# A nanobody against a bacterial Crp/Fnr family regulator

The target was a putative bacterial transcriptional regulator of the Crp/Fnr family, possibly one domain of the full protein. The site was a mostly helical surface combining residues near the N-terminus with a stretch from the middle of the chain.

Target sequence: MTGVLDLKTTFPFISILGIDLRKEFEEACTLQSIKQGTQLTDSGASCRFMTFVLAGRIKIFKLSHEGREITLFRVTSGECCIMSAACILSGKPFPAIAVAEEPITAITLPGGFFADFFSRSLVLQQYVMGMFADRFEAMSMLLEEVAFNRMDNRLAKFLLQKHHQGKLTTTHEAIALEMGTAREVVSRLLNDFQKKGYVQLSRGELFIKSFEALSQLSEN

Starting nanobody: QVQLVESGGGSVQAGGSLRLSCAASGSSRVFDVMGWYRQAPGKQRELVAAIDRDGDPDYADFVKGRFTISRDNAKNTVYLQMNSLKPEDTAVYYCKAILIPPGGGGRGEDYWGQGTQVTVSS

Computed backbone of the complex, before any changes:
Amino acid sequence: MTGVLDLKTTFPFISILGIDLRKEFEEACTLQSIKQGTQLTDSGASCRFMTFVLAGRIKIFKLSHEGREITLFRVTSGECCIMSAACILSGKPFPAIAVAEEPITAITLPGGFFADFFSRSLVLQQYVMGMFADRFEAMSMLLEEVAFNRMDNRLAKFLLQKHHQGKLTTTHEAIALEMGTAREVVSRLLNDFQKKGYVQLSRGELFIKSFEALSQLSEN
Amino acid sequence: QVQLVESGGGSVQAGGSLRLSCAASGSSRVFDVMGWYRQAPGKQRELVAAIDRDGDPDYADFVKGRFTISRDNAKNTVYLQMNSLKPEDTAVYYCKAILIPPGGGGRGEDYWGQGTQVTVSS
Repeated sequence: MTGVLDLKTTFPFISILGIDLRKEFEEACTLQSIKQGTQLTDSGASCRFMTFVLAGRIKIFKLSHEGREITLFRVTSGECCIMSAACILSGKPFPAIAVAEEPITAITLPGGFFADFFSRSLVLQQYVMGMFADRFEAMSMLLEEVAFNRMDNRLAKFLLQKHHQGKLTTTHEAIALEMGTAREVVSRLLNDFQKKGYVQLSRGELFIKSFEALSQLSEN
Repeated sequence: QVQLVESGGGSVQAGGSLRLSCAASGSSRVFDVMGWYRQAPGKQRELVAAIDRDGDPDYADFVKGRFTISRDNAKNTVYLQMNSLKPEDTAVYYCKAILIPPGGGGRGEDYWGQGTQVTVSS
């Protein structure tokens, strides 16, 4: 009774399922309380339940062999666990770890019910795909951030290899073409180099101010 | 641009009744979910009742049998009829409305009213 109260306000998509499907969905839901720190999934774990978060926050992350964490995304109120969805729908576990960062209030569906209901409801399909789209965008932004760090090494090498007496007469677009990247990436990195005092930027020209700094960046 | 305006709050003796109204303006679309929350001093805001577009209501356990939520989709208005009021019902009551944009993946946009005070004297 109490857990059902918050469903429509937290998961508005339930209100547009249609009357019959809405009743079926609500009847299959089980309310869960999950303690902070609980590991909800691990690599190779069974995909027995689909989880929708009413309150709290789940962190999705990966570990290196040395124990370093990289956070991929978080699941909060009104969202579903895309790791469970992917596992249930594809039959393949997602290789990441889910941990409750806070006490969690959630509803769960049996995996088989979720898969069947998903096949029958365009509304649920659109909701789940929206969650995947958001997570894909977030991971793409993270990848871009990582690529920029590697790109600064490559840019430093390029400047050291191509300068004539500490000067390059070129454009940011020309550099980007040579490096196989976007002009905006090069522009951002060159502005950062200028802020750090490594280069000085002028219209159509670039001057190296610190060969030592660029050499250190270029050495991995 | 979407605005929710509550009315009908006030002071009443225990055992009395009040009818809250919440009119939405700035949207030509019918809201997918509308509801009432309340917040007493020193307490967390809590859901009192919610109603979907089809008129299907849900109620908190503490108000079952005493309150009735309803809506008028033509007026984009939600109502809370509160009967058999108790001093424990004293709180600021907030209207909430949720609109699901077309193509938004079923995710709602939340709108809140400013709140209306309900005071129940013993």

All structures and binding outcomes here were computational estimates, and none was measured. Residues were numbered sequentially along each chain, not by an antibody scheme. Each variant was made from, and compared with, the best design so far, called the template.

In the starting model, the binder's CDR2 presented Asp52, Asp54, Asp56 and Asp58 to target Lys8 and Arg22. In its CDR3, Ile98 and Ile100 lay against target Pro12, and Arg107 paired with target Asp134.

1. The variant p.Ile98Asn/p.Gly106Val, in CDR3, was inferior by the score and was dropped. Binder Ile98 had rested on target Thr9 and Pro12, whereas the polar asparagine reached only Pro12. Val106 exchanged glycine's backbone hydrogen bond with target Phe13 for packing against Tyr127, Gly130 and Met131. Binder Arg107 lost target Met131 and Asp134 and instead hydrogen-bonded to the Ser77 backbone. This rearrangement may have been costly, but neither change could be blamed alone.

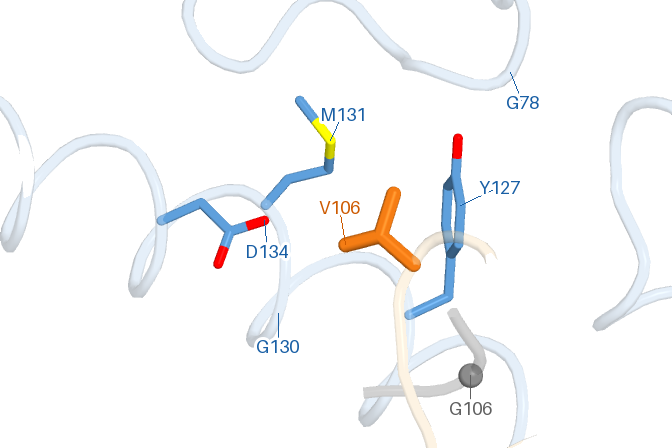
Binder p.Gly106Val near target Tyr127, Gly130 and Met131, with the old binder laid onto the new pose (old side chain gray, new orange, target blue). Here and below, any dashes link polar atoms that lie close in one sampled model; some don't hold up in repeat predictions, and the text doesn't count them.

2. The pair p.Tyr59Gln/p.Gly106Leu was predicted to be beneficial and became the template. Binder position 59, in CDR2, only grazed target Leu5 with either residue. Leu106 gave up the backbone hydrogen bond to target Phe13 but settled against Phe13, Ile16, Val123 and Gln126. Covering this largely nonpolar patch was a plausible source of the gain, although the pair did not separate the two effects.

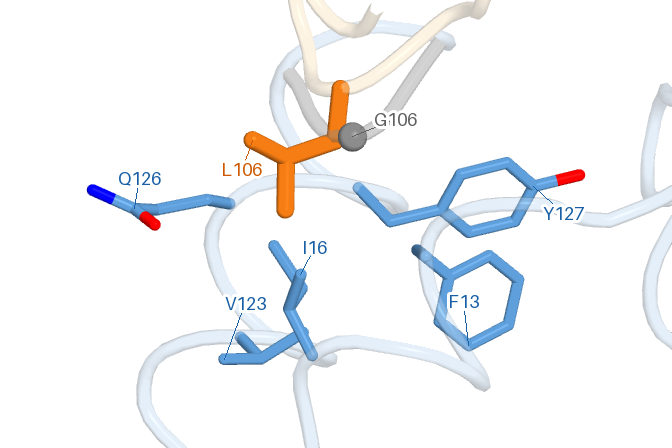
Binder p.Gly106Leu among target Phe13, Ile16, Val123, Gln126 and Tyr127.

3. With p.Ile100Arg/p.Arg107Lys, the CDR3 was far inferior by the score, and the template stood. No reliable binding arrangement emerged. Binder Ile100 had covered target Pro12 and Ile16, a surface probably unsuited to a charge. Arg107 had lain along target Met131 and paired with Asp134, close to the like-charged Arg135. Lysine kept the charge but lacked arginine's broad hydrogen-bonding group, so either change could have mattered.

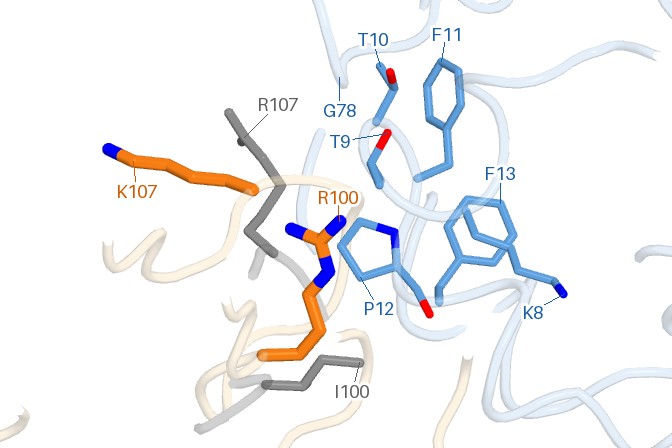
Binder p.Ile100Arg/p.Arg107Lys laid onto the earlier pose, with target Thr9, Pro12, Phe13 and Gly78.

4. In CDR2, p.Asp56Gln/p.Asp58His was predicted to be strongly deleterious and was discarded. Both aspartates had formed salt bridges with target Lys8. The modelled binder now sat elsewhere, with Gln56 against target Glu173 and His58 against Thr171 and Ala174, hydrogen-bonding to the threonine. The move suggested that negative charge around target Lys8 had helped hold the original pose.

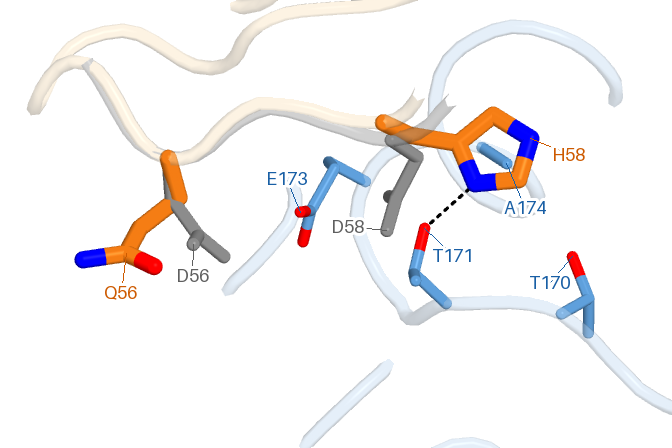
Binder p.Asp56Gln/p.Asp58His beside target Thr171, Glu173 and Ala174, with the old binder laid onto the new pose.

5. The CDR3 changes p.Ile98Leu/p.Leu106Asp proved far inferior by the score and were not kept. The complex could not be modelled with confidence. Aspartate replaced the leucine facing target Phe13, Ile16 and Val123, where burying a carboxylate would be expected to cost heavily. The subtler reshaping of binder residue 98, over target Thr9 and Pro12, might also have contributed.

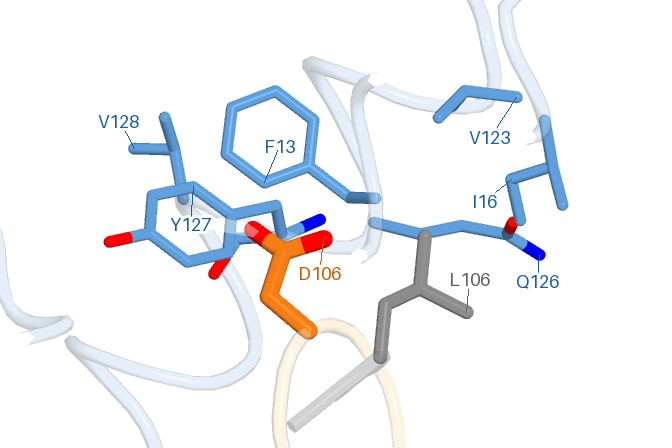
Binder p.Leu106Asp laid onto the earlier pose, near target Phe13, Ile16, Val123 and Tyr127.

6. Also in CDR3, p.Pro102Arg/p.Gly105Ala was superior by the score and was carried forward. Binder position 102 made no consistent contact before or after. Gly105 had only skimmed target Gln126, Tyr127 and Gly130, while alanine packed against Gly130, whose lack of a side chain presumably left room for a methyl group. Meanwhile, binder Asp54 gained target Ile19, Asp52 lost its salt bridge to target Lys8, and Leu106 lost target Ile16. These mixed shifts left the credit uncertain.

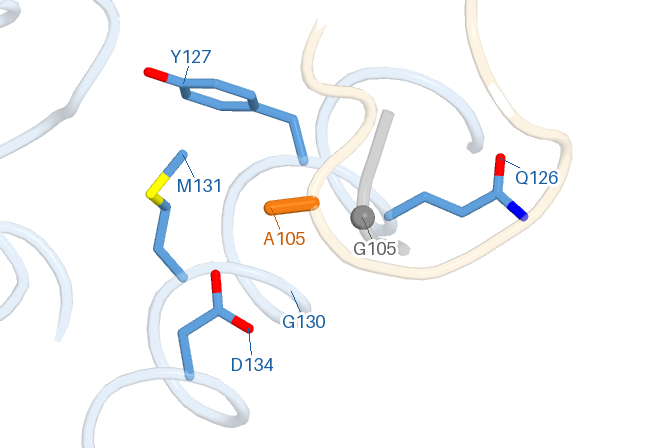
Binder p.Gly105Ala next to target Gln126, Tyr127 and Gly130.

7. The prediction for p.Asp52Leu/p.Ala105Glu was strongly deleterious, leaving the template unchanged. No dependable pose was found. Binder Asp52 had fitted against target Lys8 and Ser15 and paired with Arg22, and leucine may have been too bulky or nonpolar there. Glu105 put a long acidic side chain where a methyl group had met target Gly130, which offered another possible cause.

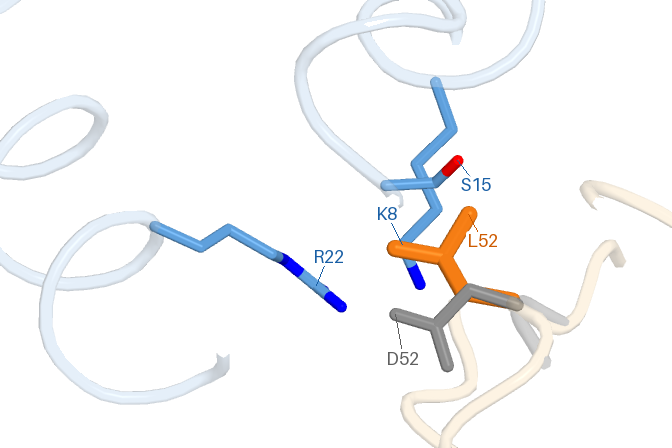
Binder p.Asp52Leu laid onto the earlier pose, with target Lys8, Ser15 and Arg22.

8. The single change p.Asp52Thr was predicted to be beneficial and entered the template. Threonine kept the packing against target Lys8 and Ser15 but gave up the salt bridge to Arg22. Binder Leu106 regained target Ile16, while Asp54 lost target Ile19. That salt bridge was thus dispensable in the model, perhaps because binder Asp54 already paired with the same arginine and a small neutral residue eased the crowding of acids in CDR2.

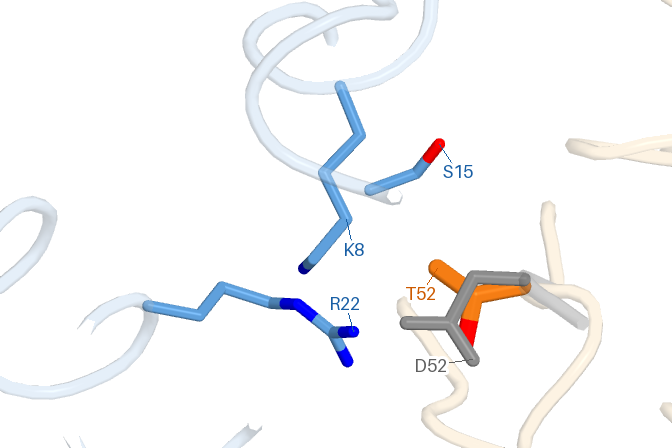
Binder p.Asp52Thr with target Lys8, Ser15 and Arg22.

9. On its own, p.Asp54Ile was far inferior by the score and was rejected. The binder could no longer be placed reliably. Its Asp54 had formed a salt bridge with target Arg22, which isoleucine could not replace. With binder position 52 already neutral, this charge pair appeared to be important.

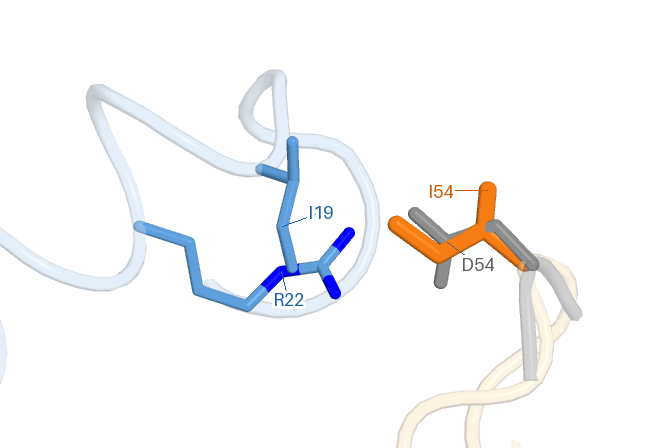
Binder p.Asp54Ile laid onto the earlier pose, near target Ile19 and Arg22.

10. The reversion p.Leu106Gly was predicted to be deleterious, so leucine stayed. Glycine restored the backbone hydrogen bond to target Phe13 but gave up packing against Phe13, Ile16, Val123, Gln126 and Tyr127. Binder Ala105 also lost target Gly130. This isolated change favored leucine, apparently because its packing outweighed the hydrogen bond.

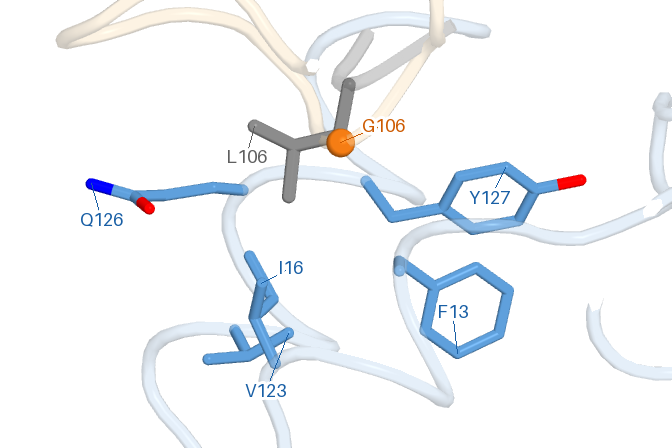
Binder p.Leu106Gly facing target Phe13, Ile16, Val123, Gln126 and Tyr127.

11. Combining CDR1 and CDR3 changes, p.Asp32Thr/p.Gly103Tyr was inferior by the score and was set aside. Binder residue 32 brushed target Ser15 and Ile16 in both forms, and also Pro12 as threonine. Binder residue 103 scarcely reached target Gln126 either way. These faint contacts did not explain the decline.

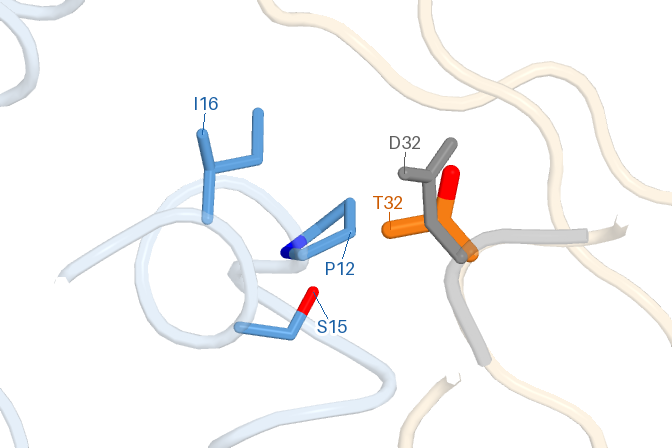
Binder p.Asp32Thr near target Pro12, Ser15 and Ile16.

12. Two reversions, p.Thr52Asp/p.Ala105Gly, were together predicted to be deleterious and were not adopted. Binder Asp52 recovered its salt bridge to target Arg22 but lost Ser15, and Asp54 lost its own bridge to that arginine. Binder Asp56 moved away from both target Lys23, a salt-bridge partner, and the like-charged Glu26. Gly105 only skimmed target Gly130 and its neighbors. The pattern was consistent with binder residues 52 and 54 competing for one partner, though the lost methyl group may also have counted.

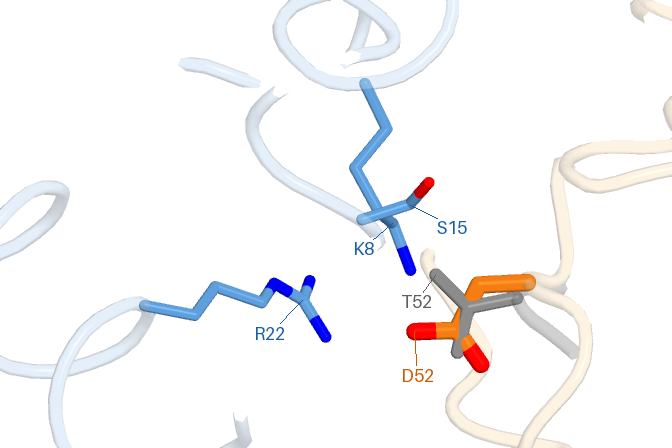
Binder p.Thr52Asp with target Lys8, Ser15 and Arg22.

13. The variant p.Asp54Asn/p.Leu106Phe was far inferior by the score, and the template was retained. It yielded no trustworthy pose. Asparagine preserved the shape of binder Asp54 but removed the charge that had paired with target Arg22. Phenylalanine may have been too large for leucine's place among target Phe13, Ile16 and Tyr127. The two effects could not be separated.

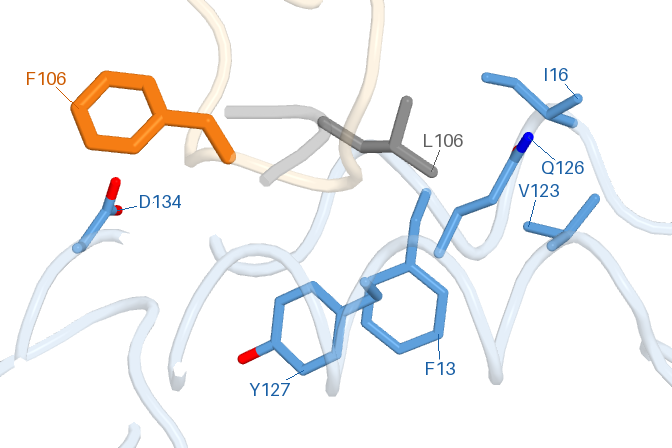
Binder p.Leu106Phe with target Phe13, Ile16, Val123 and Tyr127.

14. For p.Asp58Tyr/p.Gly108Trp, the predicted effect was strongly deleterious, and neither change was kept. The model settled on no convincing complex. Tyrosine removed binder Asp58's salt bridge to target Lys8. Tryptophan added bulk in CDR3 where glycine had only brushed target Pro12, and may have clashed or distorted the loop.

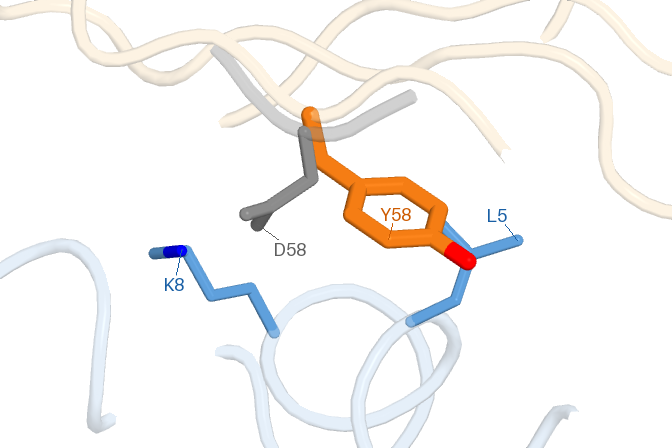
Binder p.Asp58Tyr laid onto the earlier pose, near target Leu5 and Lys8.

The best design was variant 8, carrying p.Asp52Thr/p.Tyr59Gln/p.Pro102Arg/p.Gly105Ala/p.Gly106Leu. It was far superior to the start by the score, and its interface was predicted with confidence.

Final nanobody: QVQLVESGGGSVQAGGSLRLSCAASGSSRVFDVMGWYRQAPGKQRELVAAITRDGDPDQADFVKGRFTISRDNAKNTVYLQMNSLKPEDTAVYYCKAILIPRGGALRGEDYWGQGTQVTVSS

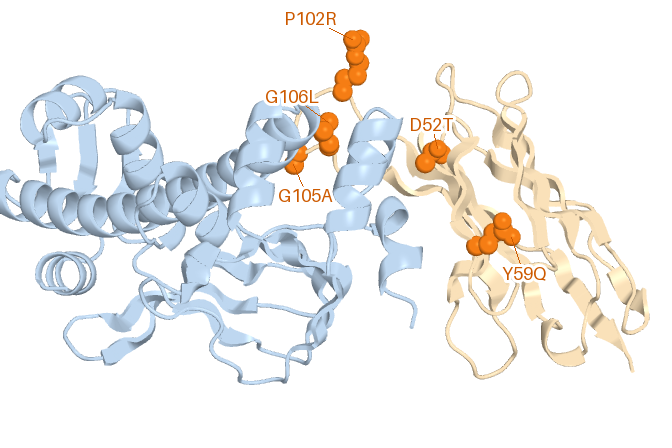
The final complex, with the target pale blue, the binder pale orange and side chains differing from the start as orange spheres.

The predictions favored an acidic CDR2 beside a nonpolar CDR3 face. Binder Asp54 paired with target Arg22, Asp56 with target Lys8, Arg22 and Lys23, and Asp58 with target Lys8, while position 52 did best as a small, neutral threonine. Binder Leu106 covered the patch around target Phe13, Ile16 and Val123, and Ile98 and Ile100 flanked target Pro12. Binder Ala105 met target Gly130, Arg107 paired with target Glu79 and Asp134, and framework Leu47 rested on target Leu5 and Asp6.

Single changes supported Thr52, Asp54 and Leu106 most directly, and the other preferences rested on paired changes or contacts alone. With that caution, the predictions argued against removing the binder's acids at 54, 56 or 58, placing charges at 100, 105 or 106, or adding aromatic bulk to CDR3.